Side-chain swaps in a minibinder against single-stranded DNA-binding protein

The target is single-stranded DNA-binding protein, with this sequence: MKYPCLVPKRLCRTDISLVMEQEGRDKYGEPLPCFEYSGKCNYQDKAKTIFTADKKMVQITGSALFPGDICPELPVISGGTATIFGGKRKIQEARKARNPDGTVNYTEVLLI

The starting minibinder is: SPEETEELREEMRRTRRFVRERVREYLRTGRDVGEPYAFSLATPLRVYAQMLDAFREYLAEQNQ

Computed backbone of the complex, before any changes:
């Protein structure tokens, strides 16, 4: 293995479902379809403030880590909904951590 | 299972060796790739610490 995955699959033990949004609309003005993921993650509670691209302050309350790329079809995951612990949370953003060759080592989904 | 636990323990050891090598390279050269690369110094250290916490919880559950 050229690049070891930093997130062991066996340590991903929390059930989660994601509905990941695409930005933009089709040629008829309708929202593009969402992408879905269901599986297990490594979840941690957070209390961390981040700045959004439009410079608003947002407090992250949770982080879900996944080995690899949870949605190769969607290069940038900028929003959506997560169902975890029997409740719904908003996906603030996601980060794909890449190896030097461009492949995705792990995915992090930030929740509010 | 004891076998799955030992496989996970070996995976954790491999990650530790990788993180140690990143630290040694940084100390030797003074170079660190920035975010978002998984192999920058800051990223492997943060994620490894989180995985150690998760591993500790996993082991505690195996002893119940």
């Amino acid at each position: 293995m050229k690049y070891p995955c930093l997130v062991p699959k066996r340590l991903c033990r929390t059930d989660i479902s994601l509905v990941m949004e695409q930005e933009g609309r089709d040629k008829y003005g309708e929202p593009l379809p969402c992408f879905e993921y269901s599986g297990k993650c490594n979840y941690q509670d957070k209390a961390k403030t981040i700045f959004t691209a439009d410079k608003k302050m947002v407090q992250i309350t949770g982080s879900a880590l996944f080995p690899g790329d949870i949605c190769p079809e969607l290069p940038v995951i900028s929003g959506g909904t997560a169902t975890i612990f029997g409740g719904k949370r908003k996906i603030q953003e996601a980060r794909k951590a890449r190896n030097p060759d461009g492949t995705v080592n792990y995915t992090e989904v930030l929740l509010i | 299972s004891p076998e799955e636990t030992e496989e996970l323990r070996e995976e954790m050891r491999r990650t530790r060796r990788f993180v140690r090598e990143r630290v040694r390279e940084y100390l030797r050269t003074g170079r660190d790739v920035g975010e978002p690369y998984a192999f920058s110094l800051a990223t492997p250290l943060r994620v490894y610490a989180q995985m150690l916490d998760a591993f500790r919880e996993y082991l505690a559950e195996q002893n119940q």

All structures here are computed, and every effect on binding is judged from those models rather than measured.

1. Incorporating Ala38Gly is predicted to leave affinity about the same. Ala38, in a binder loop, rests against target Ala97, whereas glycine finds no steady partner. That small contact appears to be dispensable, and the starting design remains the incumbent, our best so far.

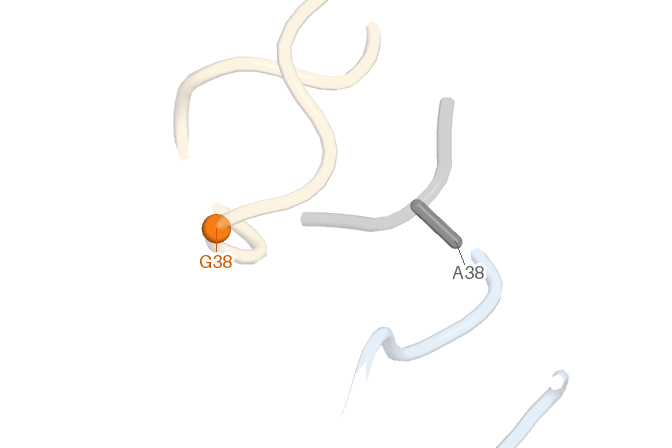
Ala38Gly, with the old binder laid onto the new pose and no target residue near enough to draw; close-ups show old side chains in gray, new ones in orange and target residues in blue. These views use one predicted model apiece and draw its polar contacts as dashes; some don't hold up in repeat predictions, and the text doesn't count them.

2. For Gln50Arg, the computed effect on binding is favorable. In the binder's second helix, Gln50 packs against and hydrogen-bonds to target Gln44. Arginine keeps the packing, reaches target Leu65, and hydrogen-bonds to target Asn42 and Ser63, including their backbones. This network plausibly outweighs both the nearby positive charge of target Lys46 and the loss of the salt bridge from binder Arg46 to target Glu108. The mutant becomes the incumbent.

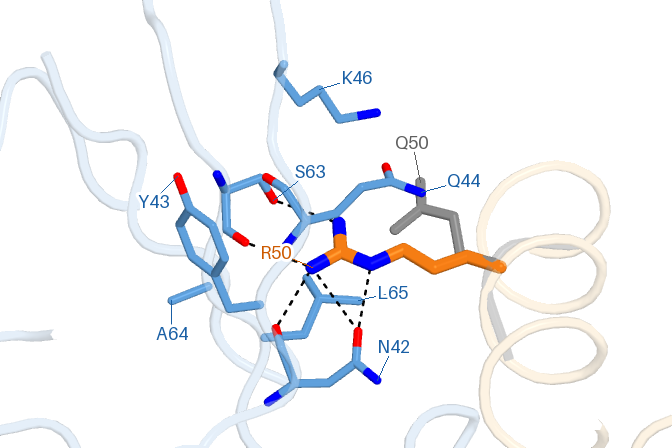
Gln50Arg among target Asn42, Gln44, Lys46, Ser63 and Leu65.

3. The Arg50Phe mutant is expected to bind less strongly. Phenylalanine still lies against target Gln44, but it gives up Leu65 and has no donor for the hydrogen bonds to Asn42 and Ser63. Binder Arg46 recovers its salt bridge, apparently too little compensation, so we keep arginine.

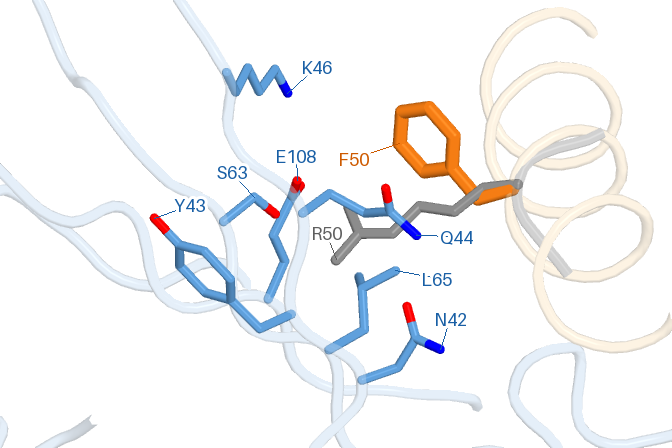
Arg50Phe with target Asn42, Gln44, Ser63, Leu65 and Glu108.

4. Now, when it comes to Val47Leu, modelled binding gets worse. Both side chains pack from the second helix onto target Leu6 and Tyr106, and binder Tyr37 even gains contact with target Asn99 and Pro100. The contacts do not explain the decline, though the longer leucine may fit less comfortably. Valine stays.

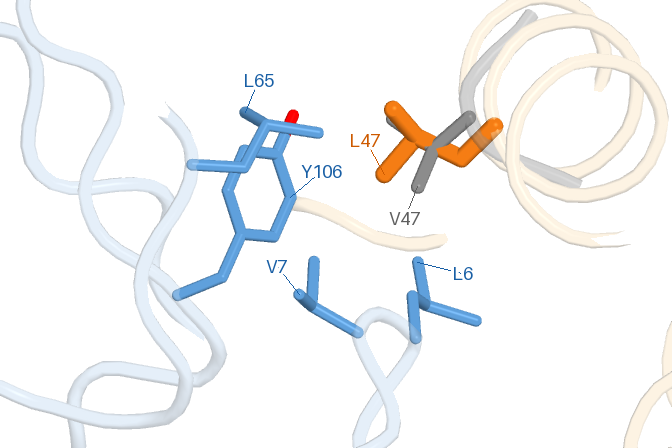
Val47Leu beside target Leu6, Val7, Leu65 and Tyr106.

5. Glu11Leu versus the incumbent: weaker predicted binding. This position in the binder's first helix touches target Pro8 with either side chain. Elsewhere, binder Phe39 gains target Leu6 and the Arg46 salt bridge returns, so the contacts offer no clear cause. A more hydrophobic side chain is not automatically an improvement, and we retain glutamate.

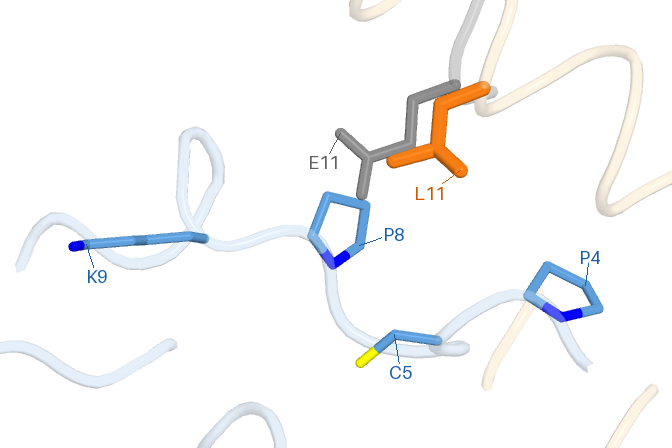
Glu11Leu near target Pro4, Cys5, Pro8 and Lys9.

6. I'd call Leu8Ser a heavy loser for predicted binding. From the first helix, binder Leu8 nestles against target Pro8, Arg10 and Leu11. The serine mutant cannot be placed on the target with confidence, so its contacts are unknown. A small polar side chain presumably cannot cover this largely nonpolar patch, and leucine is kept.

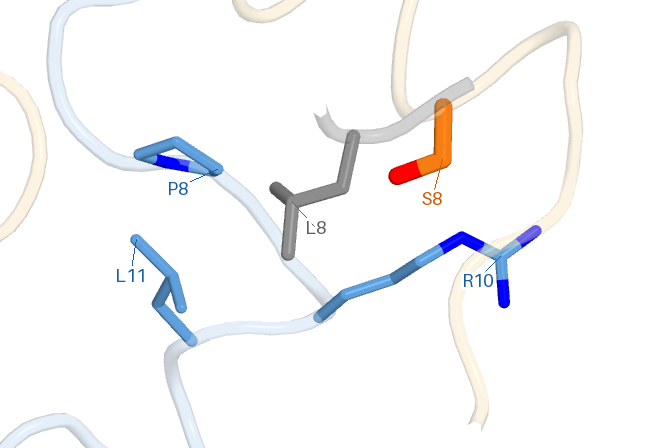
Leu8Ser, laid onto the earlier design's pose, with target Pro8, Arg10 and Leu11.

7. Incorporating Arg50Met is predicted to reduce affinity. Methionine preserves the packing against target Gln44 and Leu65 and makes a backbone-mediated hydrogen bond with Gln44, but the bonds to target Asn42 and Ser63 disappear. Together with the phenylalanine result, this suggests that packing cannot replace those polar links. Arg50 stays.

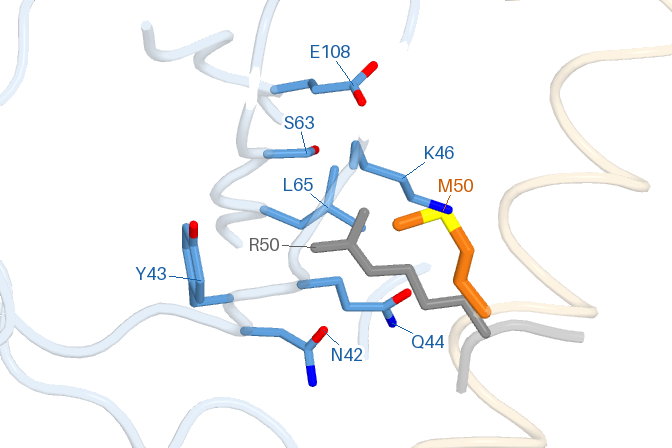
Arg50Met among target Asn42, Gln44, Ser63 and Leu65.

8. For Pro36Glu, the computed effect on binding is essentially nil. The proline sits in the binder's loop without a regular partner, and glutamate only grazes target Lys96, Ala97 and Arg98. Despite the positive neighbors, no salt bridge forms, which may be why the added charge earns nothing. The incumbent is unchanged.

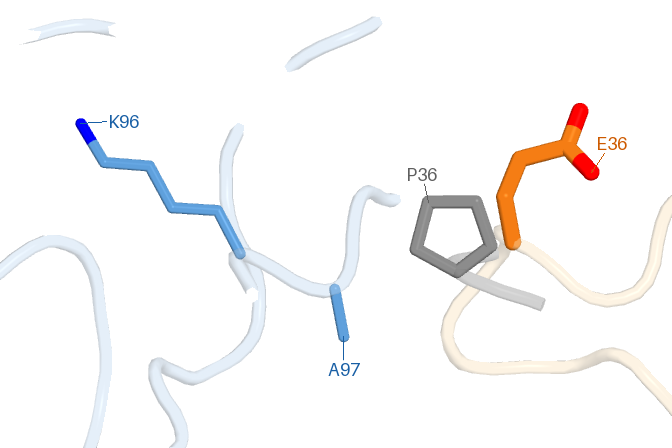
Pro36Glu near target Lys96 and Ala97.

9. The Pro44Val mutant is expected to bind more strongly. Either residue, early in the second helix, contacts target Leu6, and the differences lie nearby. Binder Phe39 leaves target Pro100 and gains Leu6 and Ala97, while binder Thr43 loses target Tyr106. Removing proline's backbone constraint may let the adjoining loop settle better. We carry Val44 forward alongside Arg50.

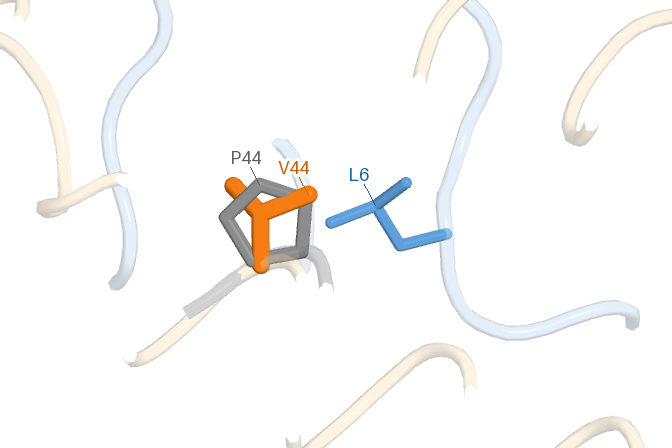
Pro44Val beside target Leu6.

10. Now, with Ala38Ser + Arg50Trp, modelled binding gets better. In the loop, Ala38 only brushes target Arg98, whereas serine hydrogen-bonds to that residue's backbone and rests on target Pro100. Tryptophan packs across target Asn42, Gln44, Ser63 and Leu65 and keeps a hydrogen bond to Asn42. It gives up arginine's other hydrogen bonds but removes a positive charge from beside target Lys46. Either swap could be responsible, so the credit belongs to the pair, and both enter the incumbent.

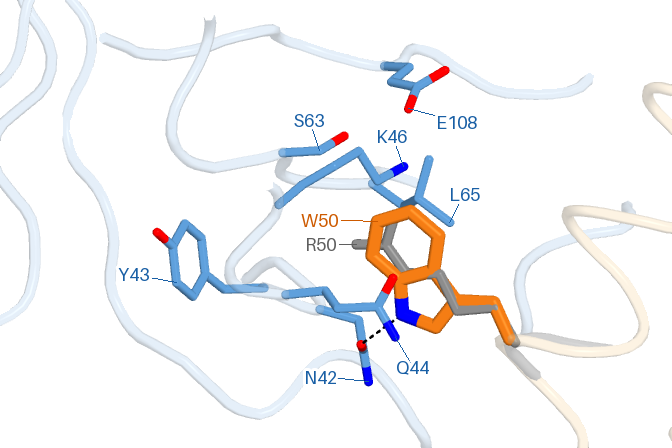
Arg50Trp among target Asn42, Gln44, Lys46, Ser63 and Leu65.

11. Trp50Phe versus the incumbent: weaker predicted binding. The smaller ring holds on to target Gln44 alone, losing Ser63, Leu65 and both the packing and the hydrogen bond at Asn42. Binder Ser38 also slips off target Pro100. Being aromatic seems insufficient here without the reach and NH donor of the indole, so Trp50 remains.

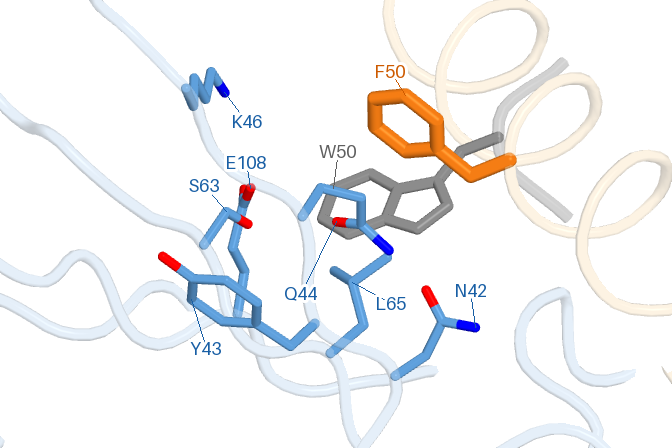
Trp50Phe with target Asn42, Gln44, Ser63 and Leu65.

12. I'd call Arg46Phe a major setback for predicted binding. Binder Arg46, on the second helix, forms a salt bridge with target Glu108 while lying close to target Lys46. Phenylalanine can offer neither the attraction nor the repulsion, and no reliable complex emerges. The lost bridge may be only part of the cause, since Gln50Arg fared well without it, and a rigid nonpolar ring may simply suit these charged surroundings poorly. Arginine is retained.

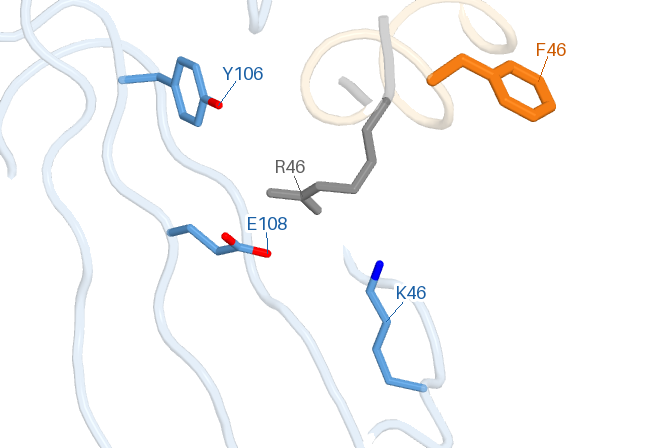
Arg46Phe near target Lys46, Tyr106 and Glu108.

13. Incorporating Tyr58Met is predicted to lower affinity. Farther along the second helix, binder Tyr58 lies across target Arg10, Leu11 and Arg13, which methionine merely skims. The binder's loop also loses packing against target Pro100 and Arg98. The broad ring probably covers this surface better than a slender chain can, and we keep tyrosine.

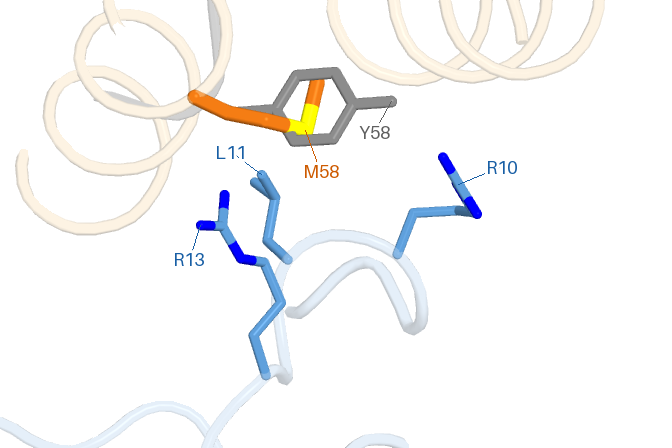
Tyr58Met beside target Arg10, Leu11 and Arg13.

14. For Phe55Pro, the computed effect on binding is strongly unfavorable. Binder Phe55 makes only glancing contact with target Leu11, yet the mutant has no dependable binding geometry. The likely cause lies in the backbone: proline lacks an amide hydrogen and, this deep in the second helix, could distort a segment that carries much of the interface. The swap is dropped.

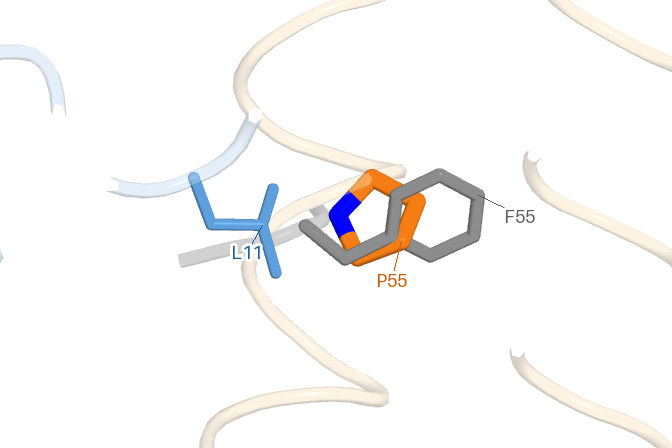
Phe55Pro with target Leu11.

15. The Phe39Met mutant is expected to bind about as strongly as the incumbent. From the loop, binder Phe39 contacts target Tyr3, Leu6, Ala97, Arg98 and Asn105. Methionine keeps most of this packing, adds target Tyr106, and meets Arg98 through a hydrogen bond between backbones. Binder Arg22 also gains a hydrogen bond to target Tyr3. A flexible hydrophobic chain seems an adequate substitute, but with no clear gain Phe39 stays.

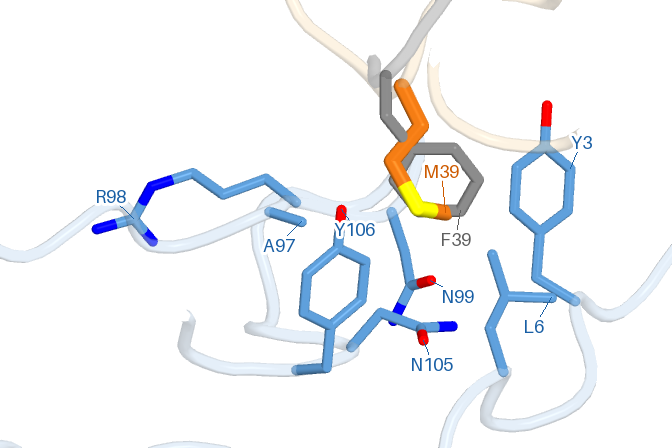
Phe39Met among target Tyr3, Leu6, Ala97, Arg98, Asn105 and Tyr106.

16. Now, when it comes to Arg22His, modelled binding weakens. Arg22, on the binder's first helix, just reaches target Tyr3, and the shorter histidine makes no lasting contact. Binder Ser38 meanwhile shifts its packing from target Pro100 to Ala97. Such small changes do not fully explain the result. We keep Arg22.

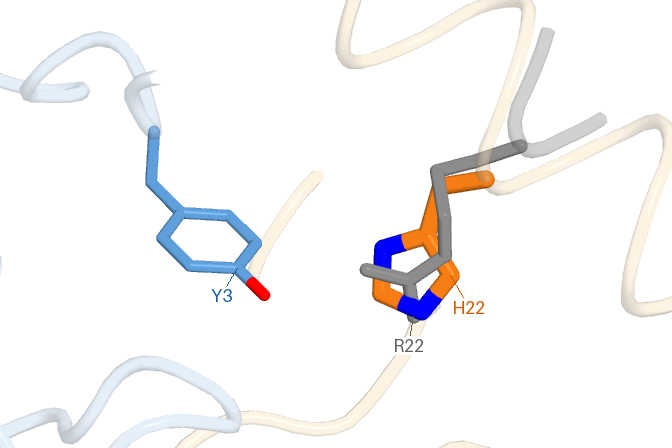
Arg22His near target Tyr3.

17. Met12Ile + Trp50Asn versus the incumbent: far weaker predicted binding. In the first helix, binder Met12 lightly touches target Pro8 and Leu11, and isoleucine loses even that. Asparagine still meets target Gln44 and Leu65 but no longer engages Asn42 or Ser63. Elsewhere, binder Leu8 loses target Pro8, and binder Ser38 loses its hold on target Arg98 and Pro100. Poor reach at position 50 would fit the earlier mutants, but we cannot divide the blame between the swaps. Neither is kept.

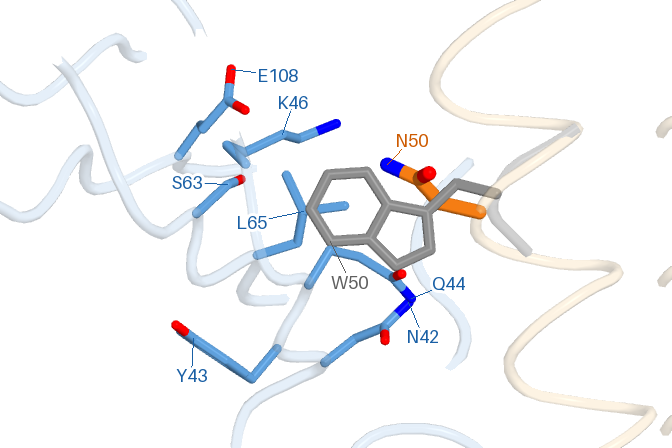
Trp50Asn among target Asn42, Gln44, Ser63 and Leu65.

The best design of the series is mutant 10, which differs from the start by Ala38Ser + Pro44Val + Gln50Trp. It is predicted to bind far better than the starting design, and its interface is modelled with confidence.

Its sequence is: SPEETEELREEMRRTRRFVRERVREYLRTGRDVGEPYSFSLATVLRVYAWMLDAFREYLAEQNQ

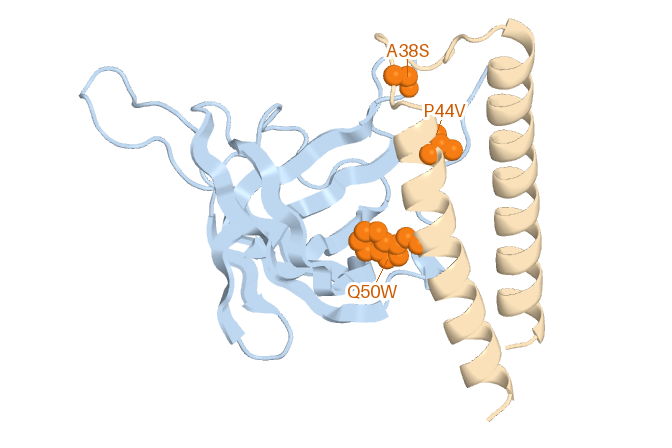
The whole final complex, with the target in pale blue, the binder in pale orange and the side chains that differ from the start as orange spheres.

What does this target want from a binder? The predictions favor nonpolar cover over target Leu6, Pro8 and Leu11 and their neighbors. On the binder, that means leucine over serine at position 8, compact valine over leucine at 47, and a broad tyrosine ring over methionine at 58. Position 39 accepts either phenylalanine or methionine. Binder Phe18, Met51 and Ala54 add packing, while binder Glu4 and Glu7 pair with target Arg10 and binder Glu61 with target Arg13, although no swap tests these residues.

At binder position 50, the models favor a large side chain that both reaches target Leu65 and hydrogen-bonds to target Asn42. Arginine does this, as does tryptophan, which appears in the best design together with a loop serine at 38 bonded to the target's backbone. They also favor valine over proline at binder position 44, and keeping binder Arg46 opposite target Glu108.

The predictions argue against phenylalanine or methionine at binder position 50, and most strongly against serine at 8, phenylalanine at 46, a helix-interrupting proline at 55, and the pair Met12Ile + Trp50Asn. They also favor retaining binder Glu11 and Arg22, a reminder that a residue with little visible contact is not necessarily free to change.